The starting design is an antibody Fv that lays its CDR-H2, CDR-H3 and light-chain loops against a mostly helical surface of a Mu-like prophage FluMu N-terminal domain-containing protein from Alphaproteobacteria. All structures and binding changes here are computational predictions, not observations.

Target: MTGKFLIAATVAAGFWRCGRHFTESGIVVDGSDFTEEQWERLKAEAKLRVEEVPEDDDAGPDERAVRIAEGITTLSAEDFQRDGKPKLDSLNALLGDELGKITGAERDAVWRVVKEGGFEAPTASS

Starting design: VH: EVQLVESGGGLVQPGGSLRLSCAASGFTIENYVMHWVRQAPGKGLEWVGALLFGGLISYNSNLKSRFTISRDTSKNTVYLQMNSLRAEDTAVYYCARGLGGGGQMNFAYWGQGTLVTVSS VL: DIQMTQSPSSLSASVGDRVTITCRASESVKSLVSWYQQKPGKAPKLLIYNADTLQSGVPSRFSGSGSGTDFTLTISSLQPEDFATYYCKQYRYSPLTFGQGTKVEIK

Predicted starting complex, target first:
Amino acid sequence: MTGKFLIAATVAAGFWRCGRHFTESGIVVDGSDFTEEQWERLKAEAKLRVEEVPEDDDAGPDERAVRIAEGITTLSAEDFQRDGKPKLDSLNALLGDELGKITGAERDAVWRVVKEGGFEAPTASS
Amino acid sequence: EVQLVESGGGLVQPGGSLRLSCAASGFTIENYVMHWVRQAPGKGLEWVGALLFGGLISYNSNLKSRFTISRDTSKNTVYLQMNSLRAEDTAVYYCARGLGGGGQMNFAYWGQGTLVTVSS
Amino acid sequence: DIQMTQSPSSLSASVGDRVTITCRASESVKSLVSWYQQKPGKAPKLLIYNADTLQSGVPSRFSGSGSGTDFTLTISSLQPEDFATYYCKQYRYSPLTFGQGTKVEIK
Repeated sequence: MTGKFLIAATVAAGFWRCGRHFTESGIVVDGSDFTEEQWERLKAEAKLRVEEVPEDDDAGPDERAVRIAEGITTLSAEDFQRDGKPKLDSLNALLGDELGKITGAERDAVWRVVKEGGFEAPTASS
Repeated sequence: EVQLVESGGGLVQPGGSLRLSCAASGFTIENYVMHWVRQAPGKGLEWVGALLFGGLISYNSNLKSRFTISRDTSKNTVYLQMNSLRAEDTAVYYCARGLGGGGQMNFAYWGQGTLVTVSS
Repeated sequence: DIQMTQSPSSLSASVGDRVTITCRASESVKSLVSWYQQKPGKAPKLLIYNADTLQSGVPSRFSGSGSGTDFTLTISSLQPEDFATYYCKQYRYSPLTFGQGTKVEIK
């Protein structure tokens, strides 16, 4: 078994199986913590609930996109174009020393996600 | 009226898990950045992470391997799933809403907090 | 991570005193700093954002200043309701980070 799993007892007192005590709130285990035979026993046990847990974040583009999205949500009204899109120069002034140069294509891709998600650019104060 | 109500805290053993809920009213959670912030007893504030627009999620990198933020838009509720809990995770957990517009990283509204105690 | 260092960690003051709390970032955070007030048993309250912008409903005796690495929260004339712990927070870099807090007590 690979990945991480939440294993919880279906009873309040908890339940011992494969040398581990599982609580009602559950514990997270690694797939390598048990043999294939032990996993067969854990999955078959009616007093245990076994659920797959999403793994940790992978490094890569998703982190970069999240940072750009965070940055967009801190910009002032003057940092947006008339069409509501964030100015590329403003994003690079904010994030460029951390992320390197942000391209127009990257800005556009992240902007689509946040705008469709409900973000509205701030309006200039009168 | 904007309200945030956290729930799901309690006593849990080390290695255990809890899911916290933040029920929001007076606004739609999709329209704001929603944050989780924690405070250990007698200590300062620590940012846990945020649910951004478009379903994007930002985590405090020191915590992200064990914590997951999610939402249920039909219930206008944000969740914090905490796994592999340790004693140092003992804290009051707050949810907070951004100010709006360019102020989404400024915590304008807070819930009352829910206490998580991780103890043998 | 950006460290936010508050000074002092605590202070004692009388009603009517001018109180100044400083916050220093380990790197430039431009003007992306906010200040929070917290009373025992309560959630924090936003006072100031963008270094110097007063949040709606916050008394004008509170003011903020600074940019780059050095920031100041000032209470021009301390009131009884101002005895609390104050936190700065930067939001230029992820993760968002708070200062360790400054407790303002009655002298």

Binder residues carry H: (heavy chain) or L: (light chain); unprefixed residues belong to the target. Numbering is sequential along each chain.

H:Phe53 rests against Thr73, Val114, Gly118 and Phe119, while CDR-H3 meets Glu70, Thr73 and Thr74, and CDR-L3 reaches Arg67 and Asp97. Each step modifies the current lead, initially this design, and is compared with it. Substitutions carry forward only where stated.

Step 1. What follows from changing H:glutamate 30 to aspartate, H:phenylalanine 53 to leucine and H:glycine 101 to tyrosine? H:Phe53 has the contacts just described; H:Glu30 grazes Gly117 and Gly118, and H:Gly101 skims Thr73 and the loop around Phe119.

Result: Predicted binding is greatly reduced, and no reliable pose emerges. Losing the aromatic ring may cost packing, though any of the three could be responsible.

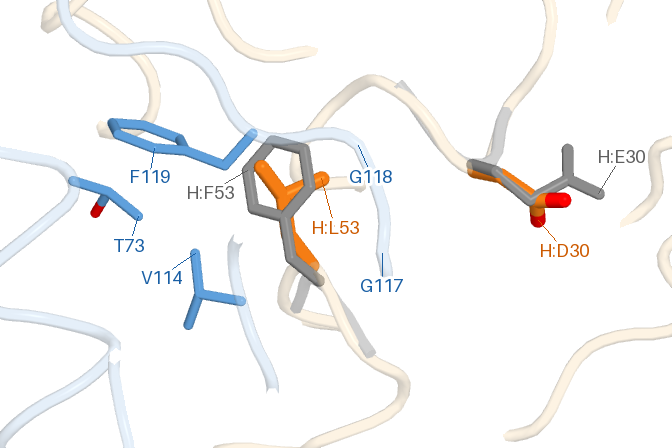
H:Phe53 to leucine and H:Glu30 to aspartate near Thr73, Val114 and Phe119, with old side chains gray, new ones orange and target residues blue. Dashes in these pictures mark polar contacts in a single prediction; some don't hold up in repeat predictions, and the text doesn't count them.

Step 2. What about H:isoleucine 57 to tryptophan, L:lysine 30 to methionine and L:serine 94 to tyrosine? H:Ile57 brushes Val66, L:Lys30 hydrogen-bonds to the Ala93 backbone, and L:Ser94 lies against Arg67.

Result: The variant ranks far lower and cannot be placed confidently. Methionine cannot make lysine's hydrogen bond, and the two large rings may crowd the interface.

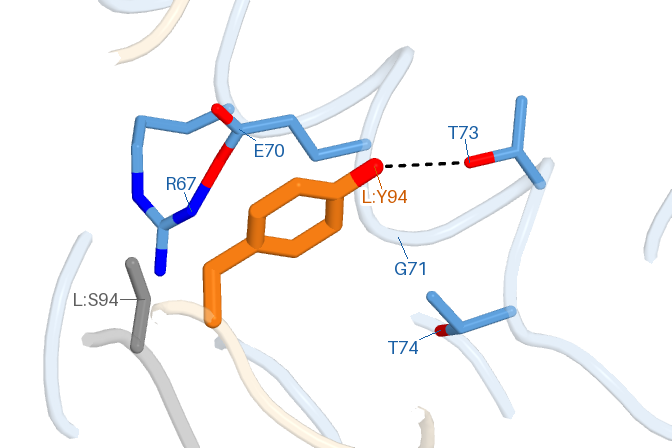
L:Ser94 to tyrosine near Arg67 and Glu70.

Step 3. How do H:glycine 54 to lysine and L:tyrosine 93 to aspartate fare? H:Gly54 skims Val113 and Gly117; L:Tyr93 hydrogen-bonds to Asp97 and contacts Glu98.

Result: Predicted affinity is lower. H:Lys54 forms a salt bridge with Glu116, and L:Asp93 with Arg67. However, the aspartate sits near like-charged Glu98, and L:Arg92 loses its bridge to Asp97, which may outweigh the gains.

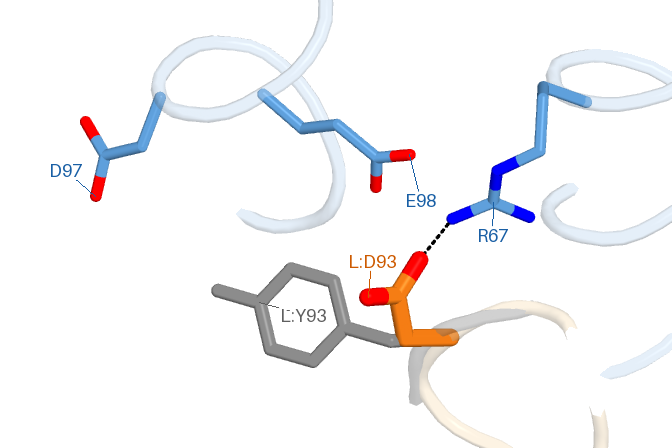
L:Tyr93 to aspartate among Arg67, Asp97 and Glu98.

Step 4. What happens with H:glycine 100 to serine and H:methionine 105 to glutamine? H:Gly100 has no lasting target contact, while H:Met105 leans on Glu70 and Thr74.

Result: The calculation favors the pair, which carries forward. The pose shifts and H:Gln105 hydrogen-bonds to Thr73, suggesting that an amide suits this polar patch. H:Ser100 makes no steady contact but could influence loop shape.

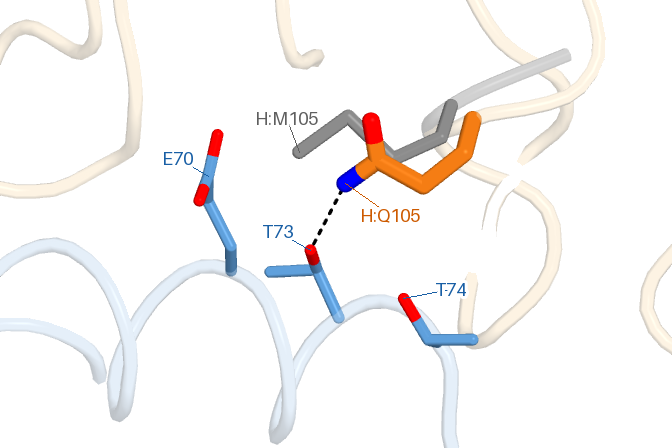
H:Met105 to glutamine beside Glu70, Thr73 and Thr74.

Step 5. Does changing L:valine 29 to isoleucine and L:valine 33 to leucine matter? Neither CDR-L1 residue steadily touches the target.

Result: Predicted binding is essentially unchanged. These conservative replacements also stay clear of the target.

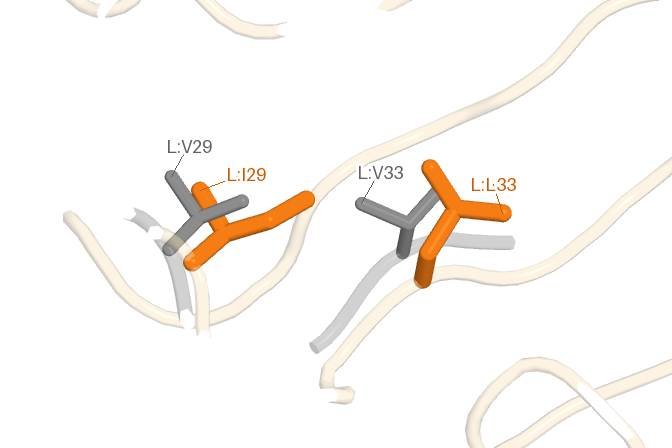
L:Val29 to isoleucine and L:Val33 to leucine, with no target residue nearby.

Step 6. What comes of H:leucine 52 to tyrosine with L:serine 94 to threonine? The old residues rest against Glu70 and Arg67, respectively.

Result: The pair is strongly disfavored by the calculation. H:Tyr52 still meets Glu70, and L:Thr94 hydrogen-bonds to Arg67, so the contacts do not explain the drop.

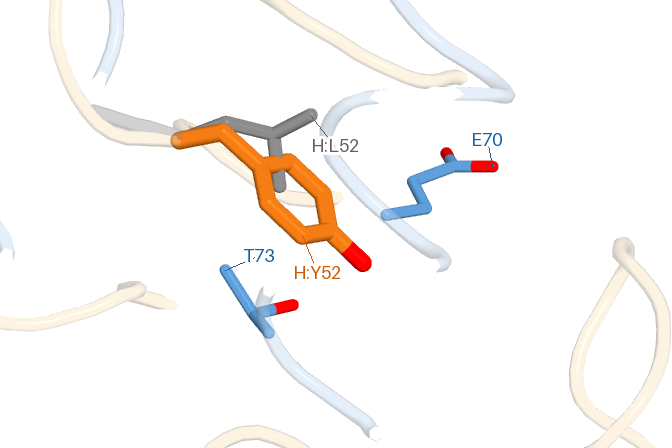
H:Leu52 to tyrosine near Glu70 and Thr73.

Step 7. How does the design respond to H:isoleucine 57 to alanine and L:tyrosine 91 to serine? H:Ile57 lightly touches Val66, and L:Tyr91 presses against Thr74.

Result: Predicted affinity is much lower, with no dependable pose. Both side chains shrink, possibly removing packing against the target or support for the loops.

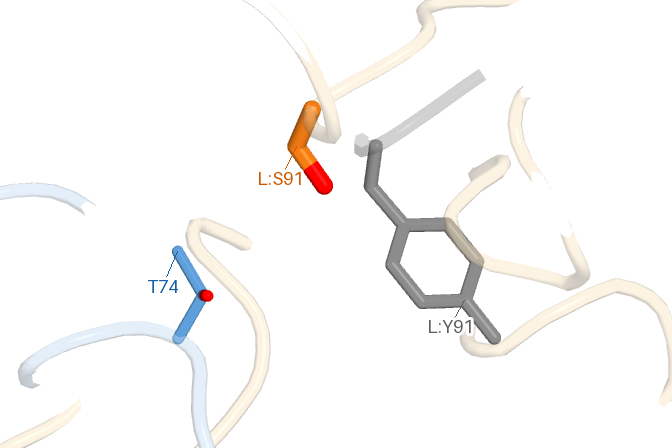
L:Tyr91 to serine beside Thr74.

Step 8. What of H:glycine 103 to serine and L:leucine 96 to alanine? H:Gly103 grazes Thr73; L:Leu96 has no steady target contact.

Result: This design ranks higher and becomes the current lead. H:Ser103 nestles against Thr74 and hydrogen-bonds to its backbone, and H:Leu52 gains Ala69, although H:Gln105 loses its bond to Thr73. The added hydroxyl plausibly helps, but L:Ala96, still away from the target, could contribute indirectly.

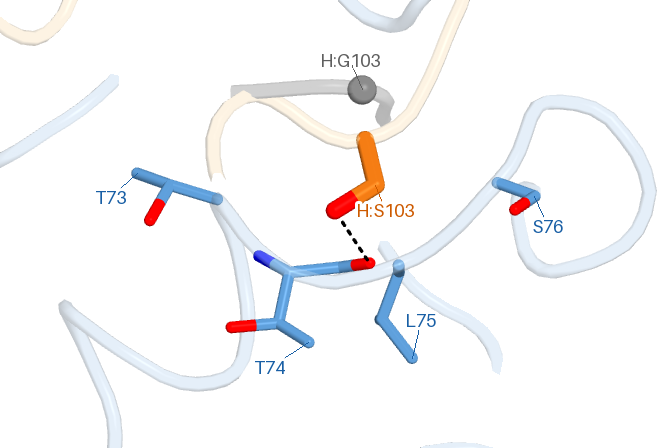
H:Gly103 to serine alongside Thr73 through Ser76.

Step 9. What follows from H:glycine 55 to serine and L:tyrosine 91 to arginine? H:Gly55 skims Pro54 and Glu55, while L:Tyr91 contacts Thr74.

Result: Predicted binding is sharply reduced. L:Arg91 keeps the Thr74 contact and bonds to its backbone, but H:Ser55 has no steady partner, the pose shifts and heavy-chain contacts with Glu51 and Pro54 disappear. The tyrosine ring or the glycine's flexibility may help seat the antibody.

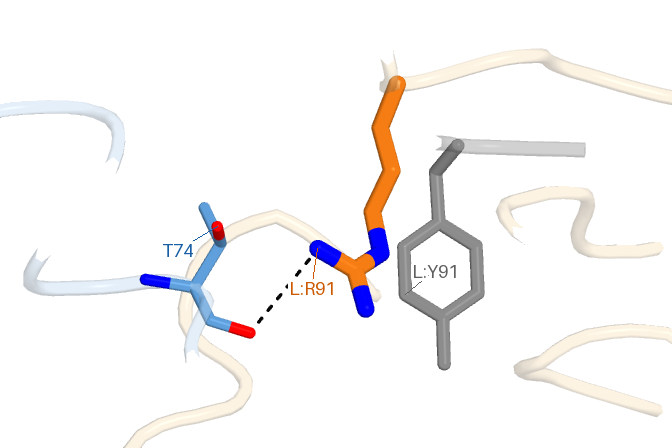
L:Tyr91 to arginine next to Thr74.

Step 10. How about H:glycine 102 to leucine and L:arginine 92 to histidine? H:Gly102 brushes Leu75 and Pro122. L:Arg92 bonds through its backbone to Arg67 and forms a salt bridge with Asp97.

Result: The variant ranks much lower, and its placement is uncertain. Histidine, shorter and mostly neutral, probably cannot sustain the bridge, while leucine may constrain CDR-H3.

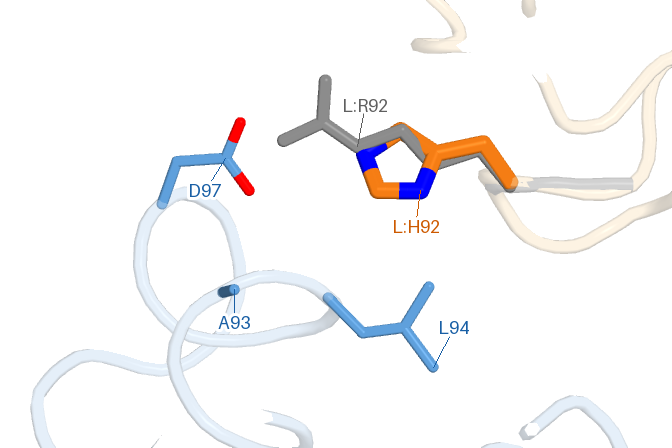
L:Arg92 to histidine near Ala93, Leu94 and Asp97.

Step 11. What do H:asparagine 31 to proline, L:leucine 32 to tyrosine and L:serine 94 to asparagine do? H:Asn31 grazes Gly118, and L:Leu32 grazes Thr74 and Leu94. L:Ser94 touches Arg67 and now also hydrogen-bonds to Glu70.

Result: The calculation disfavors the trio. L:Tyr32 makes fuller contact with Thr74 and Leu94, and H:Pro31 remains peripheral. L:Asn94 keeps the Glu70 bond but loses Arg67; that loss or proline's rigidity may be the cost.

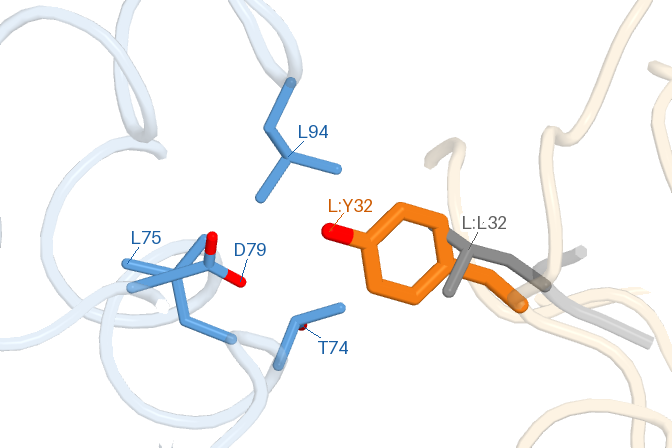
L:Leu32 to tyrosine near Thr74 and Leu94.

Step 12. What happens with H:tyrosine 59 to aspartate and H:serine 103 to aspartate? H:Tyr59 has no lasting target contact; H:Ser103 bonds to the Thr74 backbone.

Result: The ranking is about level, so the current lead stays. In a shifted pose, H:Asp59 remains uninvolved, H:Asp103 bonds backbone to backbone with Thr73, and H:Gln105 bonds to Glu70. These bonds may compensate for the serine's.

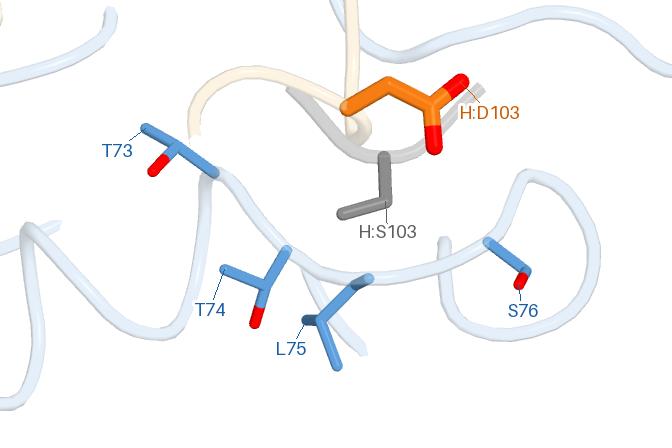
H:Ser103 to aspartate near Thr73 and Thr74.

Step 13. What comes of H:serine 58 to tyrosine and L:serine 94 to glycine? Both serines hydrogen-bond to Glu70, and L:Ser94 also touches Arg67.

Result: Predicted affinity is far lower, and no trustworthy pose is found. Glu70 loses two small hydroxyl partners at once, a plausible cause.

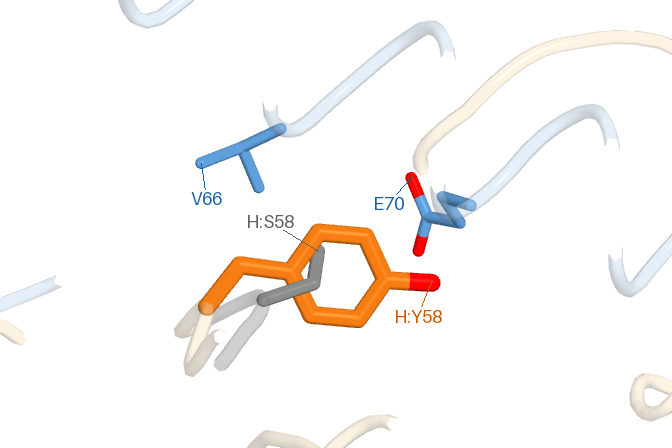
H:Ser58 to tyrosine beside Val66 and Glu70.

Step 14. How do L:leucine 32 to threonine and L:serine 94 to glutamate fare? L:Leu32 skims Thr74 and Leu94, while L:Ser94 contacts Arg67 and Glu70.

Result: The design ranks far lower. The pose shifts, L:Thr32 loses touch with the target, and L:Glu94 meets Arg67 without bonding to Glu70. Replacing a hydrogen-bond donor with an acid probably suits Glu70 poorly.

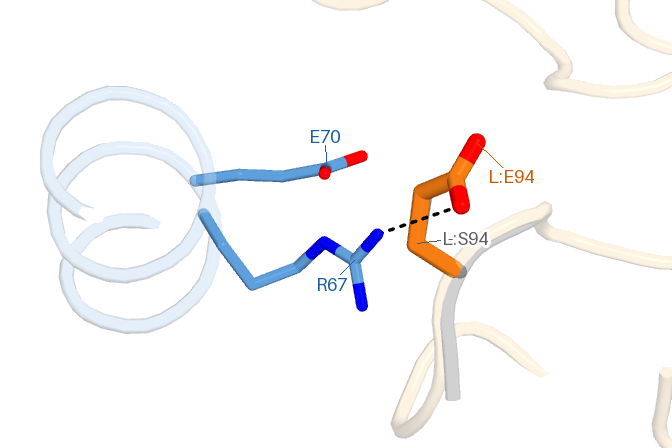
L:Ser94 to glutamate near Arg67 and Glu70.

Step 15. What about H:isoleucine 57 to valine, H:glycine 102 to tyrosine and H:serine 103 to valine? H:Ile57 now rests on Pro54, H:Gly102 brushes Leu75 and Pro122, and H:Ser103 bonds to Thr74.

Result: The calculation strongly disfavors this set. The pose moves and H:Tyr102 lies against Leu75, Ser76 and Pro122, but H:Val57 only grazes Val66 and H:Val103 only grazes Thr73. The added packing may not repay the lost contacts and hydrogen bond.

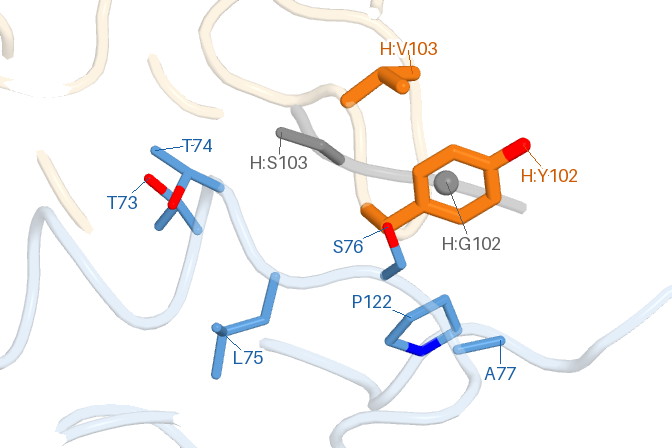
H:Gly102 to tyrosine and H:Ser103 to valine near Thr73 through Ala77 and Pro122.

Step 16. What follows from H:glycine 54 to leucine and H:serine 58 to histidine? H:Gly54 skims Val113 and Gly117; H:Ser58 bonds to Glu70.

Result: Predicted binding is greatly reduced. Yet H:Leu54 sits more closely on Val113 and Gly117, and H:His58 keeps the Glu70 bond while adding Val66 and Arg67. These contacts offer no explanation, though the extra bulk might strain CDR-H2.

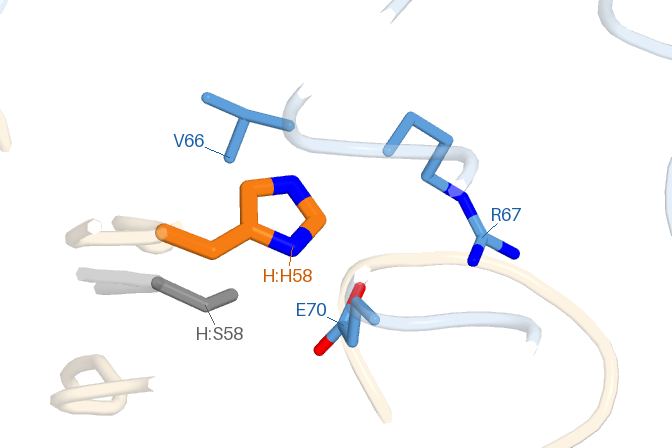
H:Ser58 to histidine among Val66, Arg67 and Glu70.

Step 17. What do H:leucine 56 to tyrosine, H:glycine 101 to threonine and H:alanine 108 to aspartate do? H:Leu56 contacts Val113, H:Gly101 grazes Pro122 and Thr123, and H:Ala108 has no steady target partner.

Result: Predicted binding is improved, and all three are kept. H:Tyr56 spreads across Pro61, Ala65, Val66, Ala69, Val110, Val113 and Val114, and H:Gln105 regains its Thr73 bond. H:Thr101 stays peripheral and H:Asp108 uninvolved. Covering this hydrophobic patch is the likeliest benefit, although the tyrosine is never tested alone.

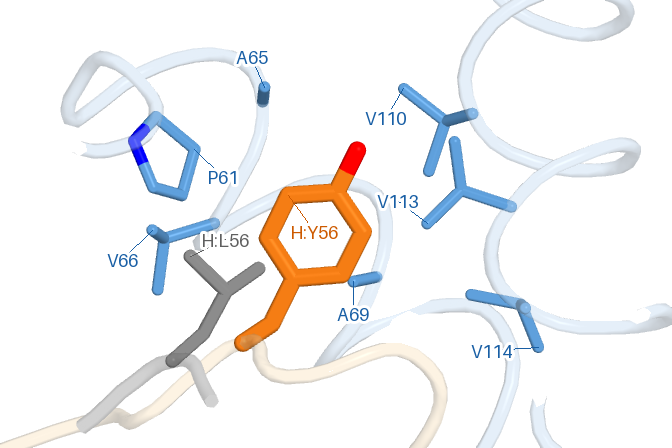
H:Leu56 to tyrosine against Val66, Ala69, Val110, Val113 and neighboring residues.

The best design overall combines steps 4, 8 and 17. It ranks far higher than the start, and its interface is predicted with confidence.

Final design: VH: EVQLVESGGGLVQPGGSLRLSCAASGFTIENYVMHWVRQAPGKGLEWVGALLFGGYISYNSNLKSRFTISRDTSKNTVYLQMNSLRAEDTAVYYCARGLSTGSQQNFDYWGQGTLVTVSS VL: DIQMTQSPSSLSASVGDRVTITCRASESVKSLVSWYQQKPGKAPKLLIYNADTLQSGVPSRFSGSGSGTDFTLTISSLQPEDFATYYCKQYRYSPATFGQGTKVEIK

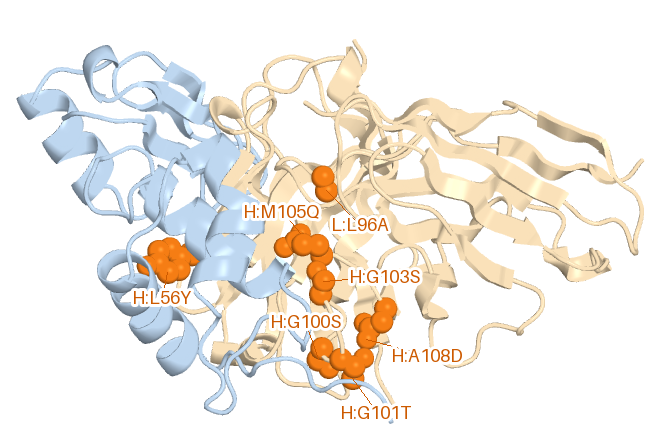
The final complex, with the target pale blue, the binder pale orange and side chains that differ from the start as orange spheres.

Because substitutions come in groups, advice on single positions is inference. The predictions favor aromatic rings on the target's nonpolar surfaces: H:Tyr56 between the helices bearing Val66 and Val113, and H:Phe53 near Val114 and Phe119, with H:Leu52 covering Ala69 and Glu70. At Thr73 and Thr74 they favor polar residues at H:103 and H:105, the backbone bond from H:Gln104, and the ring of L:Tyr91. Glu70 suits the small hydroxyls of H:Ser58 and L:Ser94, and Asp97 suits L:Arg92 and L:Tyr93. H:Lys64 pairing with Glu63 and L:Lys30 bonding to Ala93 complete the edges.

The calculations argue against acids at L:93 or L:94, bulk at H:Gly54, H:Ser58 or H:Gly102, and replacing H:Ile57, L:Tyr91 or L:Ser94. Extra contacts alone do not ensure better predicted binding.